User: A lone cysteine sits among the loops of a site on this putative amidase domain-containing protein from Clostridiaceae. What does that site want from an 88-residue minibinder?

Target: MLNNSLQPYNRRDAVAYARQWALGRNPRYADFEKMGGDCTNFASQVLHAGGCPMNYSPNGWYYRSLNDRAPAWTSVKYLHRFLLYNRSTGPVAKETDLYGITLGDLIQLDFEDDGIYNHTPVVVEILPGERRLDKILIAAHTIDRIDYPVSNYTFQKIRFLHILGYRR

Starting binder: MTEEEAQRYLEEGMKLGPADDAVALFYFLADEMKNPELARKVRKVAKRIRKTARALTDPAIQAKRSREADEKRLRKQVKRLVELLEAD

Backbone model:
């Protein structure tokens, strides 16, 4: 059945991927920029580059092509649900806080203080010193950003998704 | 960004799942505007667009509303958004 053993998420490979593609598009994937935004597609690619295998179940997390992908691959809401509740193949995360977030992890932003999150940047750098939002730098698609402080976004709520690892 | 581009952007976002993700761009465009009063108005319209887009994609809400009326409302909201962006 399922292997409950978590494998280590390769944060160095994830961040390297994020930096390589933050201002471009990997041609192995469709570009969703003009189709409602590419932020979650980019974040999913980063997780995959960090060693997380795709989960091809109907409610999984996978990308085969533009028309054959899981909702979790391209949607903020469904990626969050997948990461928190995944009990099989693929990445697993927990919600954490400003002090628990680290390189290669994900952040999600809610612009309206209504519990609906709309953006998923990737943490690529944390500047030294006391933890503050202006010291957490992200990469994202739509709008494309690299080394962008979280504090530069205007938002009402934030959540921090710490990647625990993945299952085979 | 034209009205047609904004409309297509939202329509494609609604196909991908909850349309909430698509409206993020409008908040980011507001953050780039030179006139803070216009930026505030863009955010207000973006909030309305998000509400209308949810009404068009959530079956429970759709069962209680006219889809045709919500589609017309969305087109008007997109037109207003683009007018505000262009006024900057």

Expert: Changes to the binder can show us, each judged against the running best. None of these binders has been made or tested, so structures and binding effects alike are predictions.

User: Could p.Tyr9Trp/p.Arg54Val, in helices 1 and 3, weaken the interaction?

Expert: Yes, it is predicted to weaken it greatly. Tyr9 lies against the target's Lys34, Gly36 and Gly37, hydrogen-bonding to the Gly36 backbone, while Arg54 touches target Ile116. The variant cannot be placed reliably, and neither change can be blamed alone.

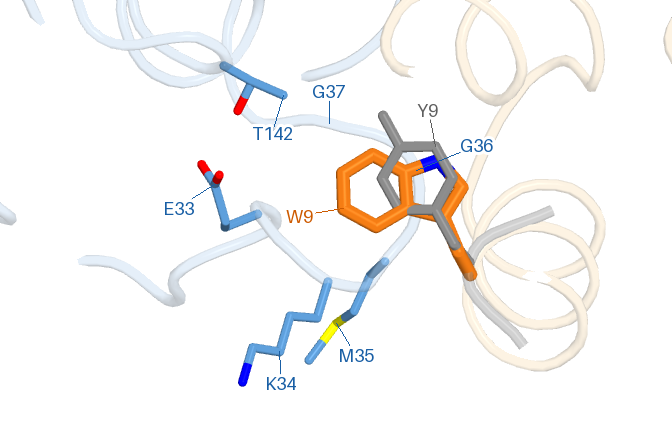
The p.Tyr9Trp change, old side chain gray and new orange, with target Lys34, Gly36 and Gly37 in blue. Only one of the repeated predictions is pictured each time, with dashes for its possible hydrogen bonds; a bond that most other predictions lack is treated as absent in the text.

User: What does p.Tyr27Phe, in helix 2, do to binding?

Expert: It sharply weakens predicted binding. Tyr27 rests on target Phe111 and Glu112 and hydrogen-bonds to the latter. Phenylalanine lacks the hydroxyl, which may be why no dependable binding position emerges.

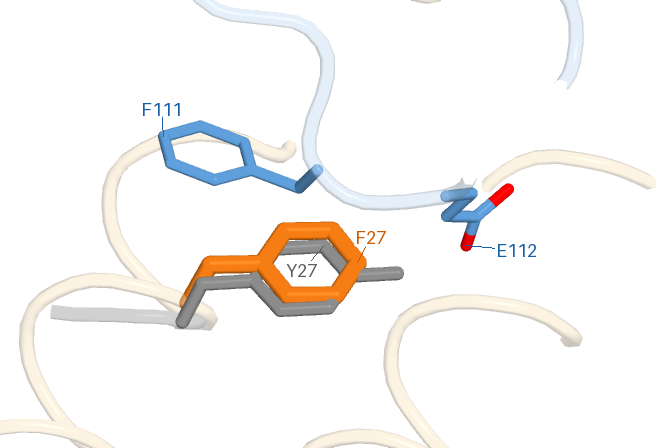
The p.Tyr27Phe change beside target Phe111 and Glu112.

User: Is the p.Phe28Ala variant a stronger binder than the running best?

Expert: No, it is predicted to be far weaker. From helix 2, Phe28 nestles among target Phe111, His119, Thr142, Ile143 and Tyr153. Alanine is presumably too short to reach them, and the variant's placement is uncertain.

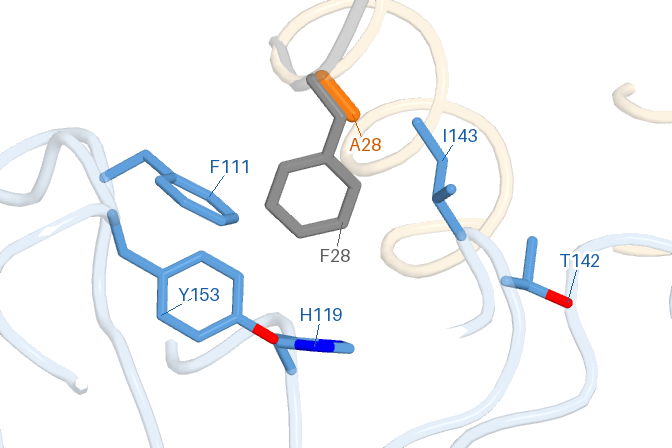
The p.Phe28Ala variant laid onto the earlier pose, with target Phe111, His119 and Ile143.

User: Could p.Tyr9Lys weaken the interaction?

Expert: Yes, a large loss is expected, with no clear bound arrangement. A flexible, positive chain probably substitutes poorly for a ring beside the target's own positive Lys34.

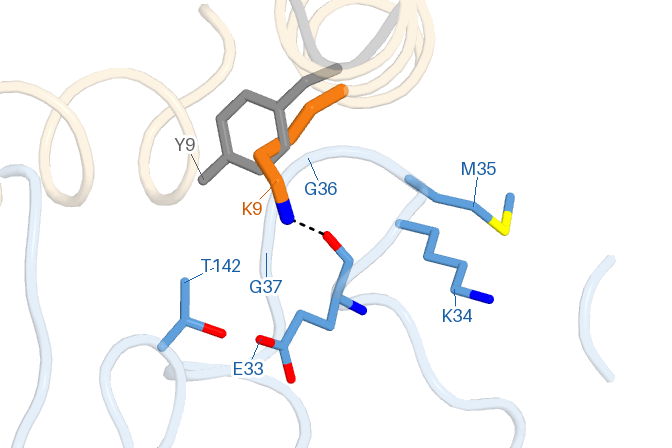
The p.Tyr9Lys change near target Lys34, Gly36 and Gly37.

User: What does p.Arg50Tyr, in helix 3, do?

Expert: Modelled binding falls steeply. Arg50 touches target Glu112, forms a salt bridge with Asp114 and hydrogen-bonds to Asn118. The variant has no trustworthy placement, plausibly because tyrosine offers this acidic loop no positive charge.

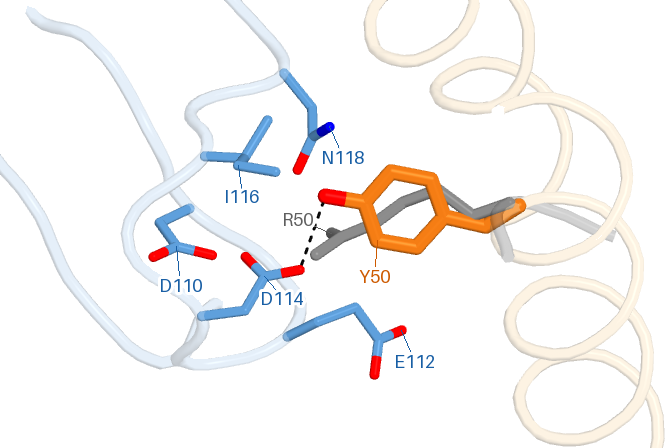
The p.Arg50Tyr change with target Glu112, Asp114 and Asn118.

User: Is p.Pro18Ser, in the loop after helix 1, any stronger?

Expert: No, it is predicted to be equivalent, so proline stays. Serine trades proline's contact with target Tyr78 for a hydrogen bond to the Thr74 backbone. Binder Ala22 gains a backbone bond to target Gly36, and binder Tyr9 loses target Gly37. These exchanges may cancel.

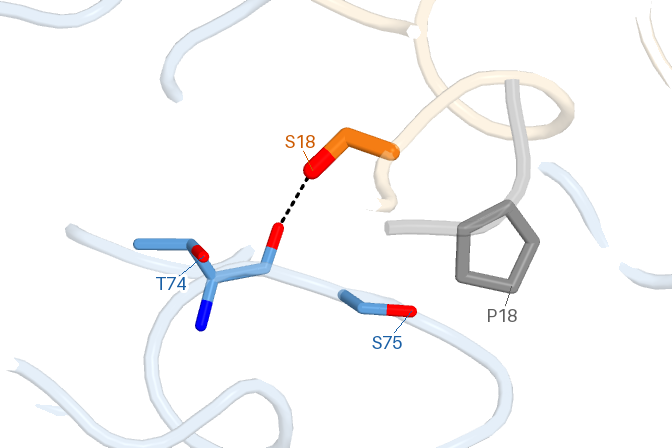
The p.Pro18Ser change near target Thr74 and Ser75, with the old binder laid onto the new pose.

User: Could p.Ala24Ser, in helix 2, weaken the interaction?

Expert: Yes, severely, by prediction. Ala24 sits against target Phe111 and Asn118. Serine instead hydrogen-bonds to the Asn118 backbone, while binder Ala22 loses touch with target Gly36. The contacts do not explain so large a drop.

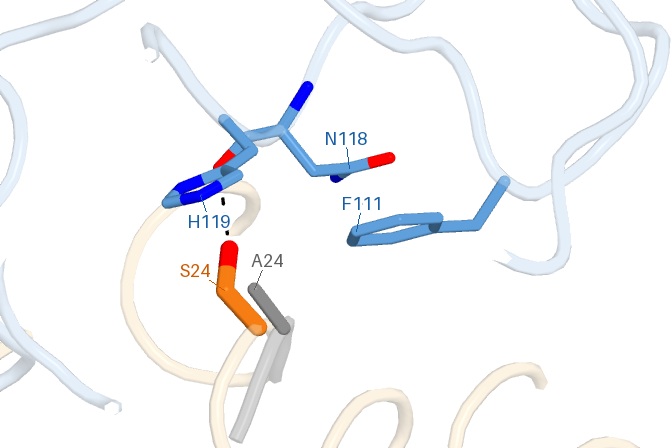
The p.Ala24Ser change with target Phe111, Asn118 and His119.

User: What does p.Tyr9Trp/p.Gly17Leu do to binding?

Expert: It strengthens predicted binding, and both changes carry forward. Trp9 keeps only target Lys34, but Leu17 reaches target Phe32 and Thr74 from the loop, where glycine has no lasting contact. Binder Asp21 gains a hydrogen bond to target Ser75, and binder Glu32 meets target Ile143, though some packing elsewhere is lost. Leucine's nonpolar bulk may help, but its effect is not isolated.

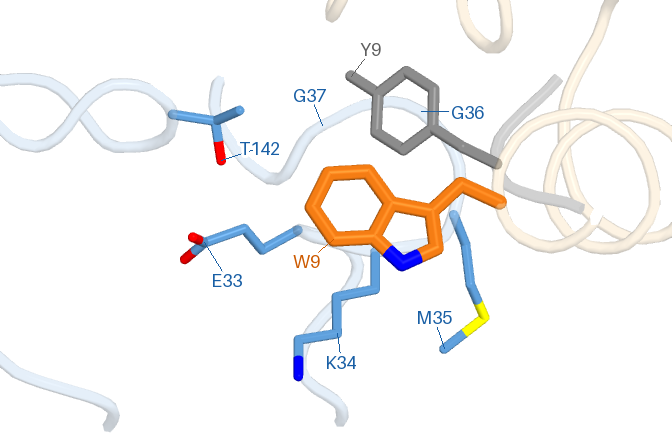
The p.Tyr9Trp change beside target Lys34, Met35 and Gly36.

User: Is p.Asp31Glu, in helix 2, stronger than the running best?

Expert: Yes, it is computed to be stronger and becomes the running best. Aspartate hydrogen-bonds to the backbone of target Thr154, whereas glutamate leans on Tyr153. The extra carbon may help it reach that residue.

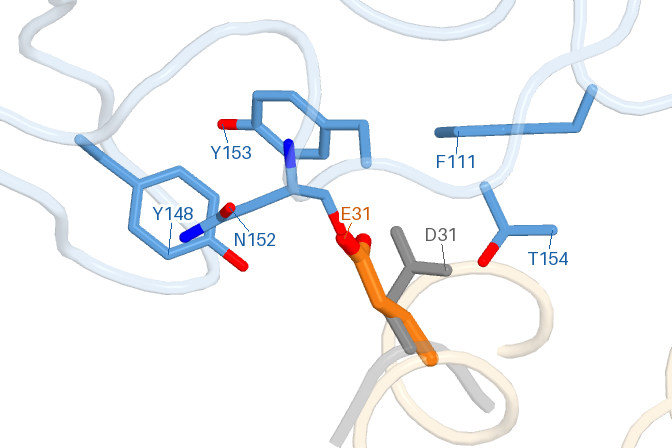
The p.Asp31Glu change near target Tyr153 and Thr154.

User: Could p.Glu31Gln weaken the interaction?

Expert: Unlikely; it is expected to strengthen it, and is kept. Glutamine leaves target Tyr153 for Phe111 and Thr154, hydrogen-bonding to the latter's backbone, although binder Phe28 loses target Ile143. A neutral amide of the same length can donate hydrogen bonds as well as accept them, which may suit this spot.

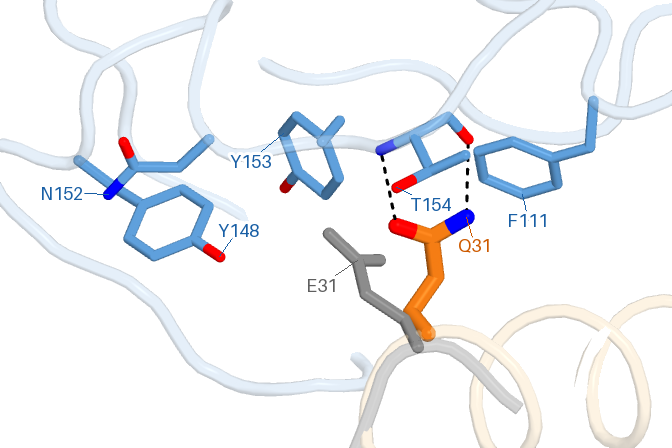
The p.Glu31Gln change with target Phe111, Tyr153 and Thr154.

User: What does p.Ala24Leu/p.Gln31Met do?

Expert: It weakens modelled binding. Leu24 presses on target Asn118, which alanine now only grazes. Met31 touches target Phe111 and Tyr153 but forfeits the Thr154 hydrogen bond. Binder Lys47 gains a salt bridge to target Asp114, and binder Asp20 loses target Ile116. The missing hydrogen bond may matter, but either change could be responsible.

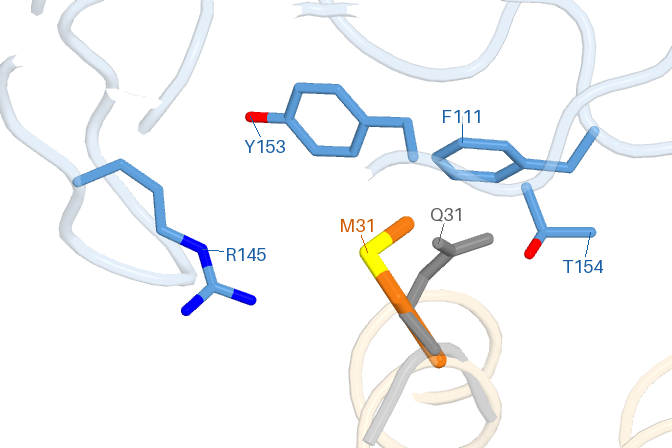
The p.Gln31Met change beside target Phe111, Tyr153 and Thr154.

User: Is the p.Glu32Trp variant stronger?

Expert: No, it is predicted to be far weaker, with no convincing fit. In helix 2, binder Glu32 touches target Ile143 and pairs with Arg145. Tryptophan removes that salt bridge and adds bulk, and either could hurt.

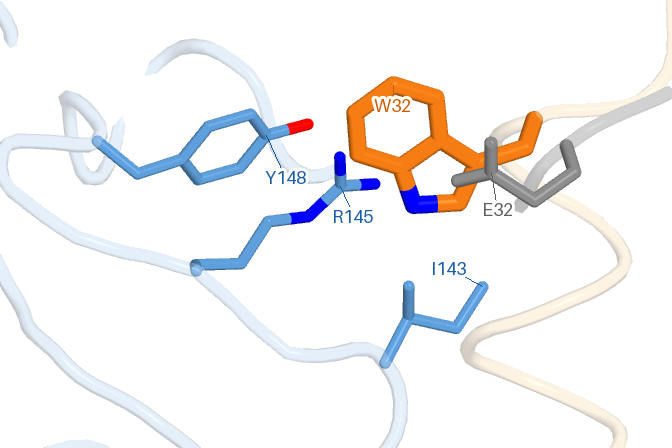
The p.Glu32Trp variant laid onto the earlier pose, with target Ile143, Arg145 and Tyr148.

User: Could p.Ala24Asn weaken the interaction?

Expert: Unlikely; predicted binding improves, making this the running best. Where alanine just brushes target Gly36 and Asn118, asparagine settles against Asn118 and hydrogen-bonds to its backbone and side chain. Its amide appears to match that residue in a way serine's hydroxyl does not.

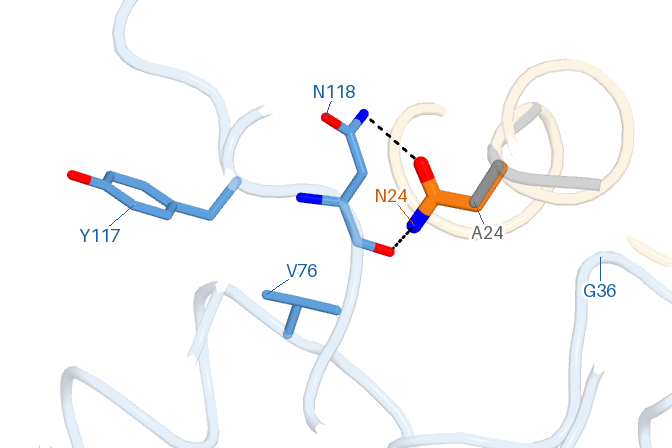
The p.Ala24Asn change near target Gly36 and Asn118.

User: What does p.Pro18Leu/p.Asn24Gln do to binding?

Expert: It greatly weakens computed binding. Leu18 retains proline's contact with target Tyr78 but not Ser75. Gln24 still bonds to the backbone of target Asn118, but no longer to its side chain. Binder Tyr27 also loses Asn118, while binder Leu17 gains target Met35. Glutamine may be too long, though losing the rigid proline could matter too.

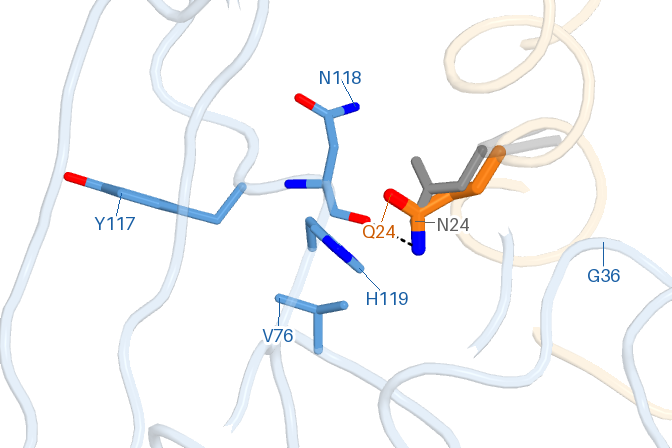
The p.Asn24Gln change with target Asn118 and His119.

User: Is p.Leu16Phe, in helix 1, stronger than the running best?

Expert: No, the prediction is about equal, and leucine stays. Both residues lie against target Met35 and Leu66 and hydrogen-bond through their backbone to Arg69, so the ring seems to add little.

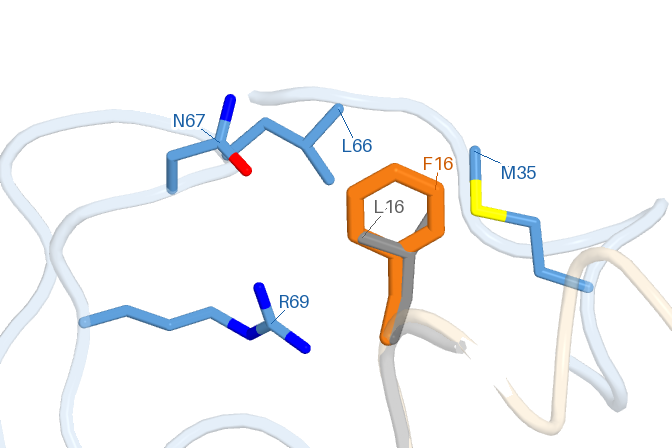
The p.Leu16Phe change beside target Met35, Leu66 and Arg69.

User: Could p.Ala22Lys, in helix 2, weaken the interaction?

Expert: Yes, weaker binding is expected. Like alanine, lysine only skims target Met35 and Gly36. Binder Glu5 and Arg8 gain contacts with target Lys34 and Met35, but binder Trp9, Tyr27 and Arg50 lose their packing against target Lys34, Asn118 and Ile116, respectively. The cost may therefore be indirect.

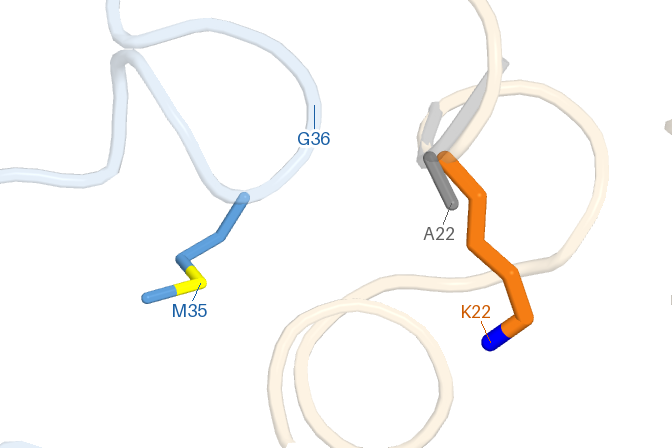
The p.Ala22Lys change near target Met35 and Gly36.

User: What does p.Leu17Trp do?

Expert: It lowers predicted binding. Tryptophan keeps leucine's contact with target Phe32 and adds Met35, Gly36 and Thr74, with a hydrogen bond to the Met35 backbone. However, binder Pro18 loses target Ser75. The large ring may disturb the loop, though the contacts alone do not account for the result.

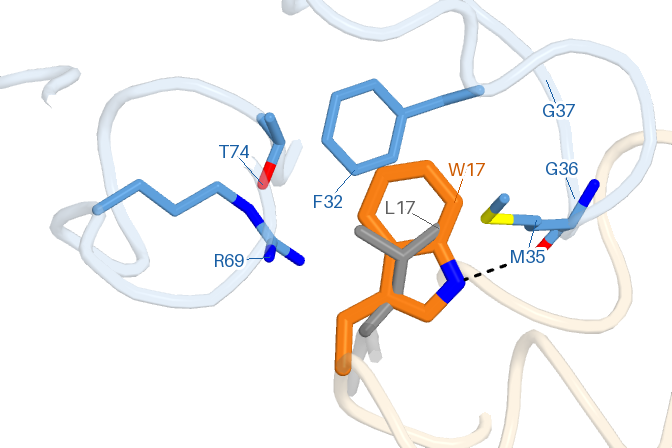
The p.Leu17Trp change with target Phe32, Met35 and Thr74.

User: Is the p.Phe28Glu variant stronger?

Expert: No, it is modelled as equivalent, so phenylalanine remains. The ring contacts target Phe111, Asn118, His119 and Thr142. Glutamate instead touches His119 and Ile143 and hydrogen-bonds to the histidine, while binder Arg43 gains target Phe111. These gains may offset the lost ring.

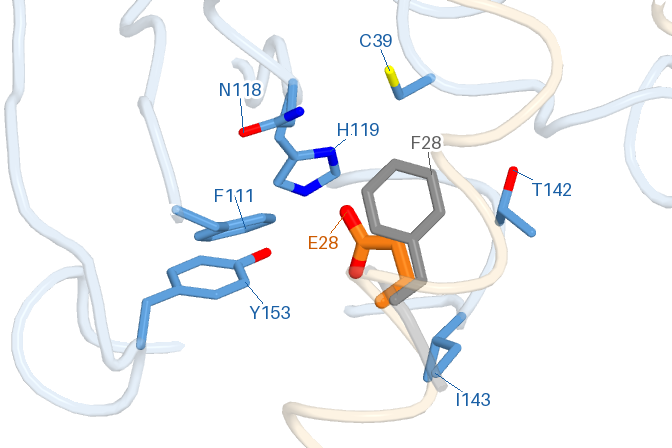
The p.Phe28Glu change among target Cys39, Phe111, His119 and Ile143.

User: Which design comes out best overall?

Expert: The one carrying p.Tyr9Trp/p.Gly17Leu/p.Ala24Asn/p.Asp31Gln. It is predicted to bind far better than the start, with a confidently modelled interface.

Final binder: MTEEEAQRWLEEGMKLLPADDAVNLFYFLAQEMKNPELARKVRKVAKRIRKTARALTDPAIQAKRSREADEKRLRKQVKRLVELLEAD

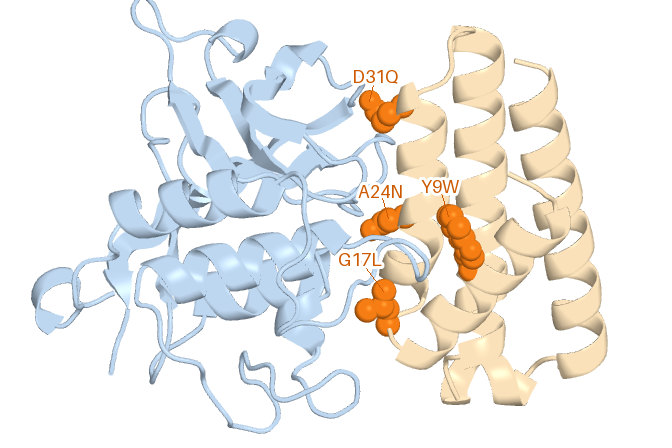
The whole final complex, target pale blue and binder pale orange, with side chains that differ from the start as orange spheres.

User: So what does this target want from a binder?

Expert: The predictions favor an interface built around helix 2, with amides of the right length: Asn24 against target Asn118, and Gln31 against target Phe111 and Thr154. They favor tyrosine at binder position 27, and at 28 a side chain that reaches target His119, whether phenylalanine or glutamate. Charges are best kept complementary, with binder Glu32 facing target Arg145 and binder Arg50 facing target Asp114. Binder Trp9 and Leu17 are favored as a pair, against target Lys34 and Phe32, while binder position 16 tolerates phenylalanine and 18 tolerates serine.

In the binder, the predictions argue against lysine at 9 or 22, tryptophan at 17 or 32, serine at 24, phenylalanine at 27, alanine at 28 and tyrosine at 50. An added contact or hydrogen bond does not by itself mean stronger predicted binding, so check what the neighboring residues give up.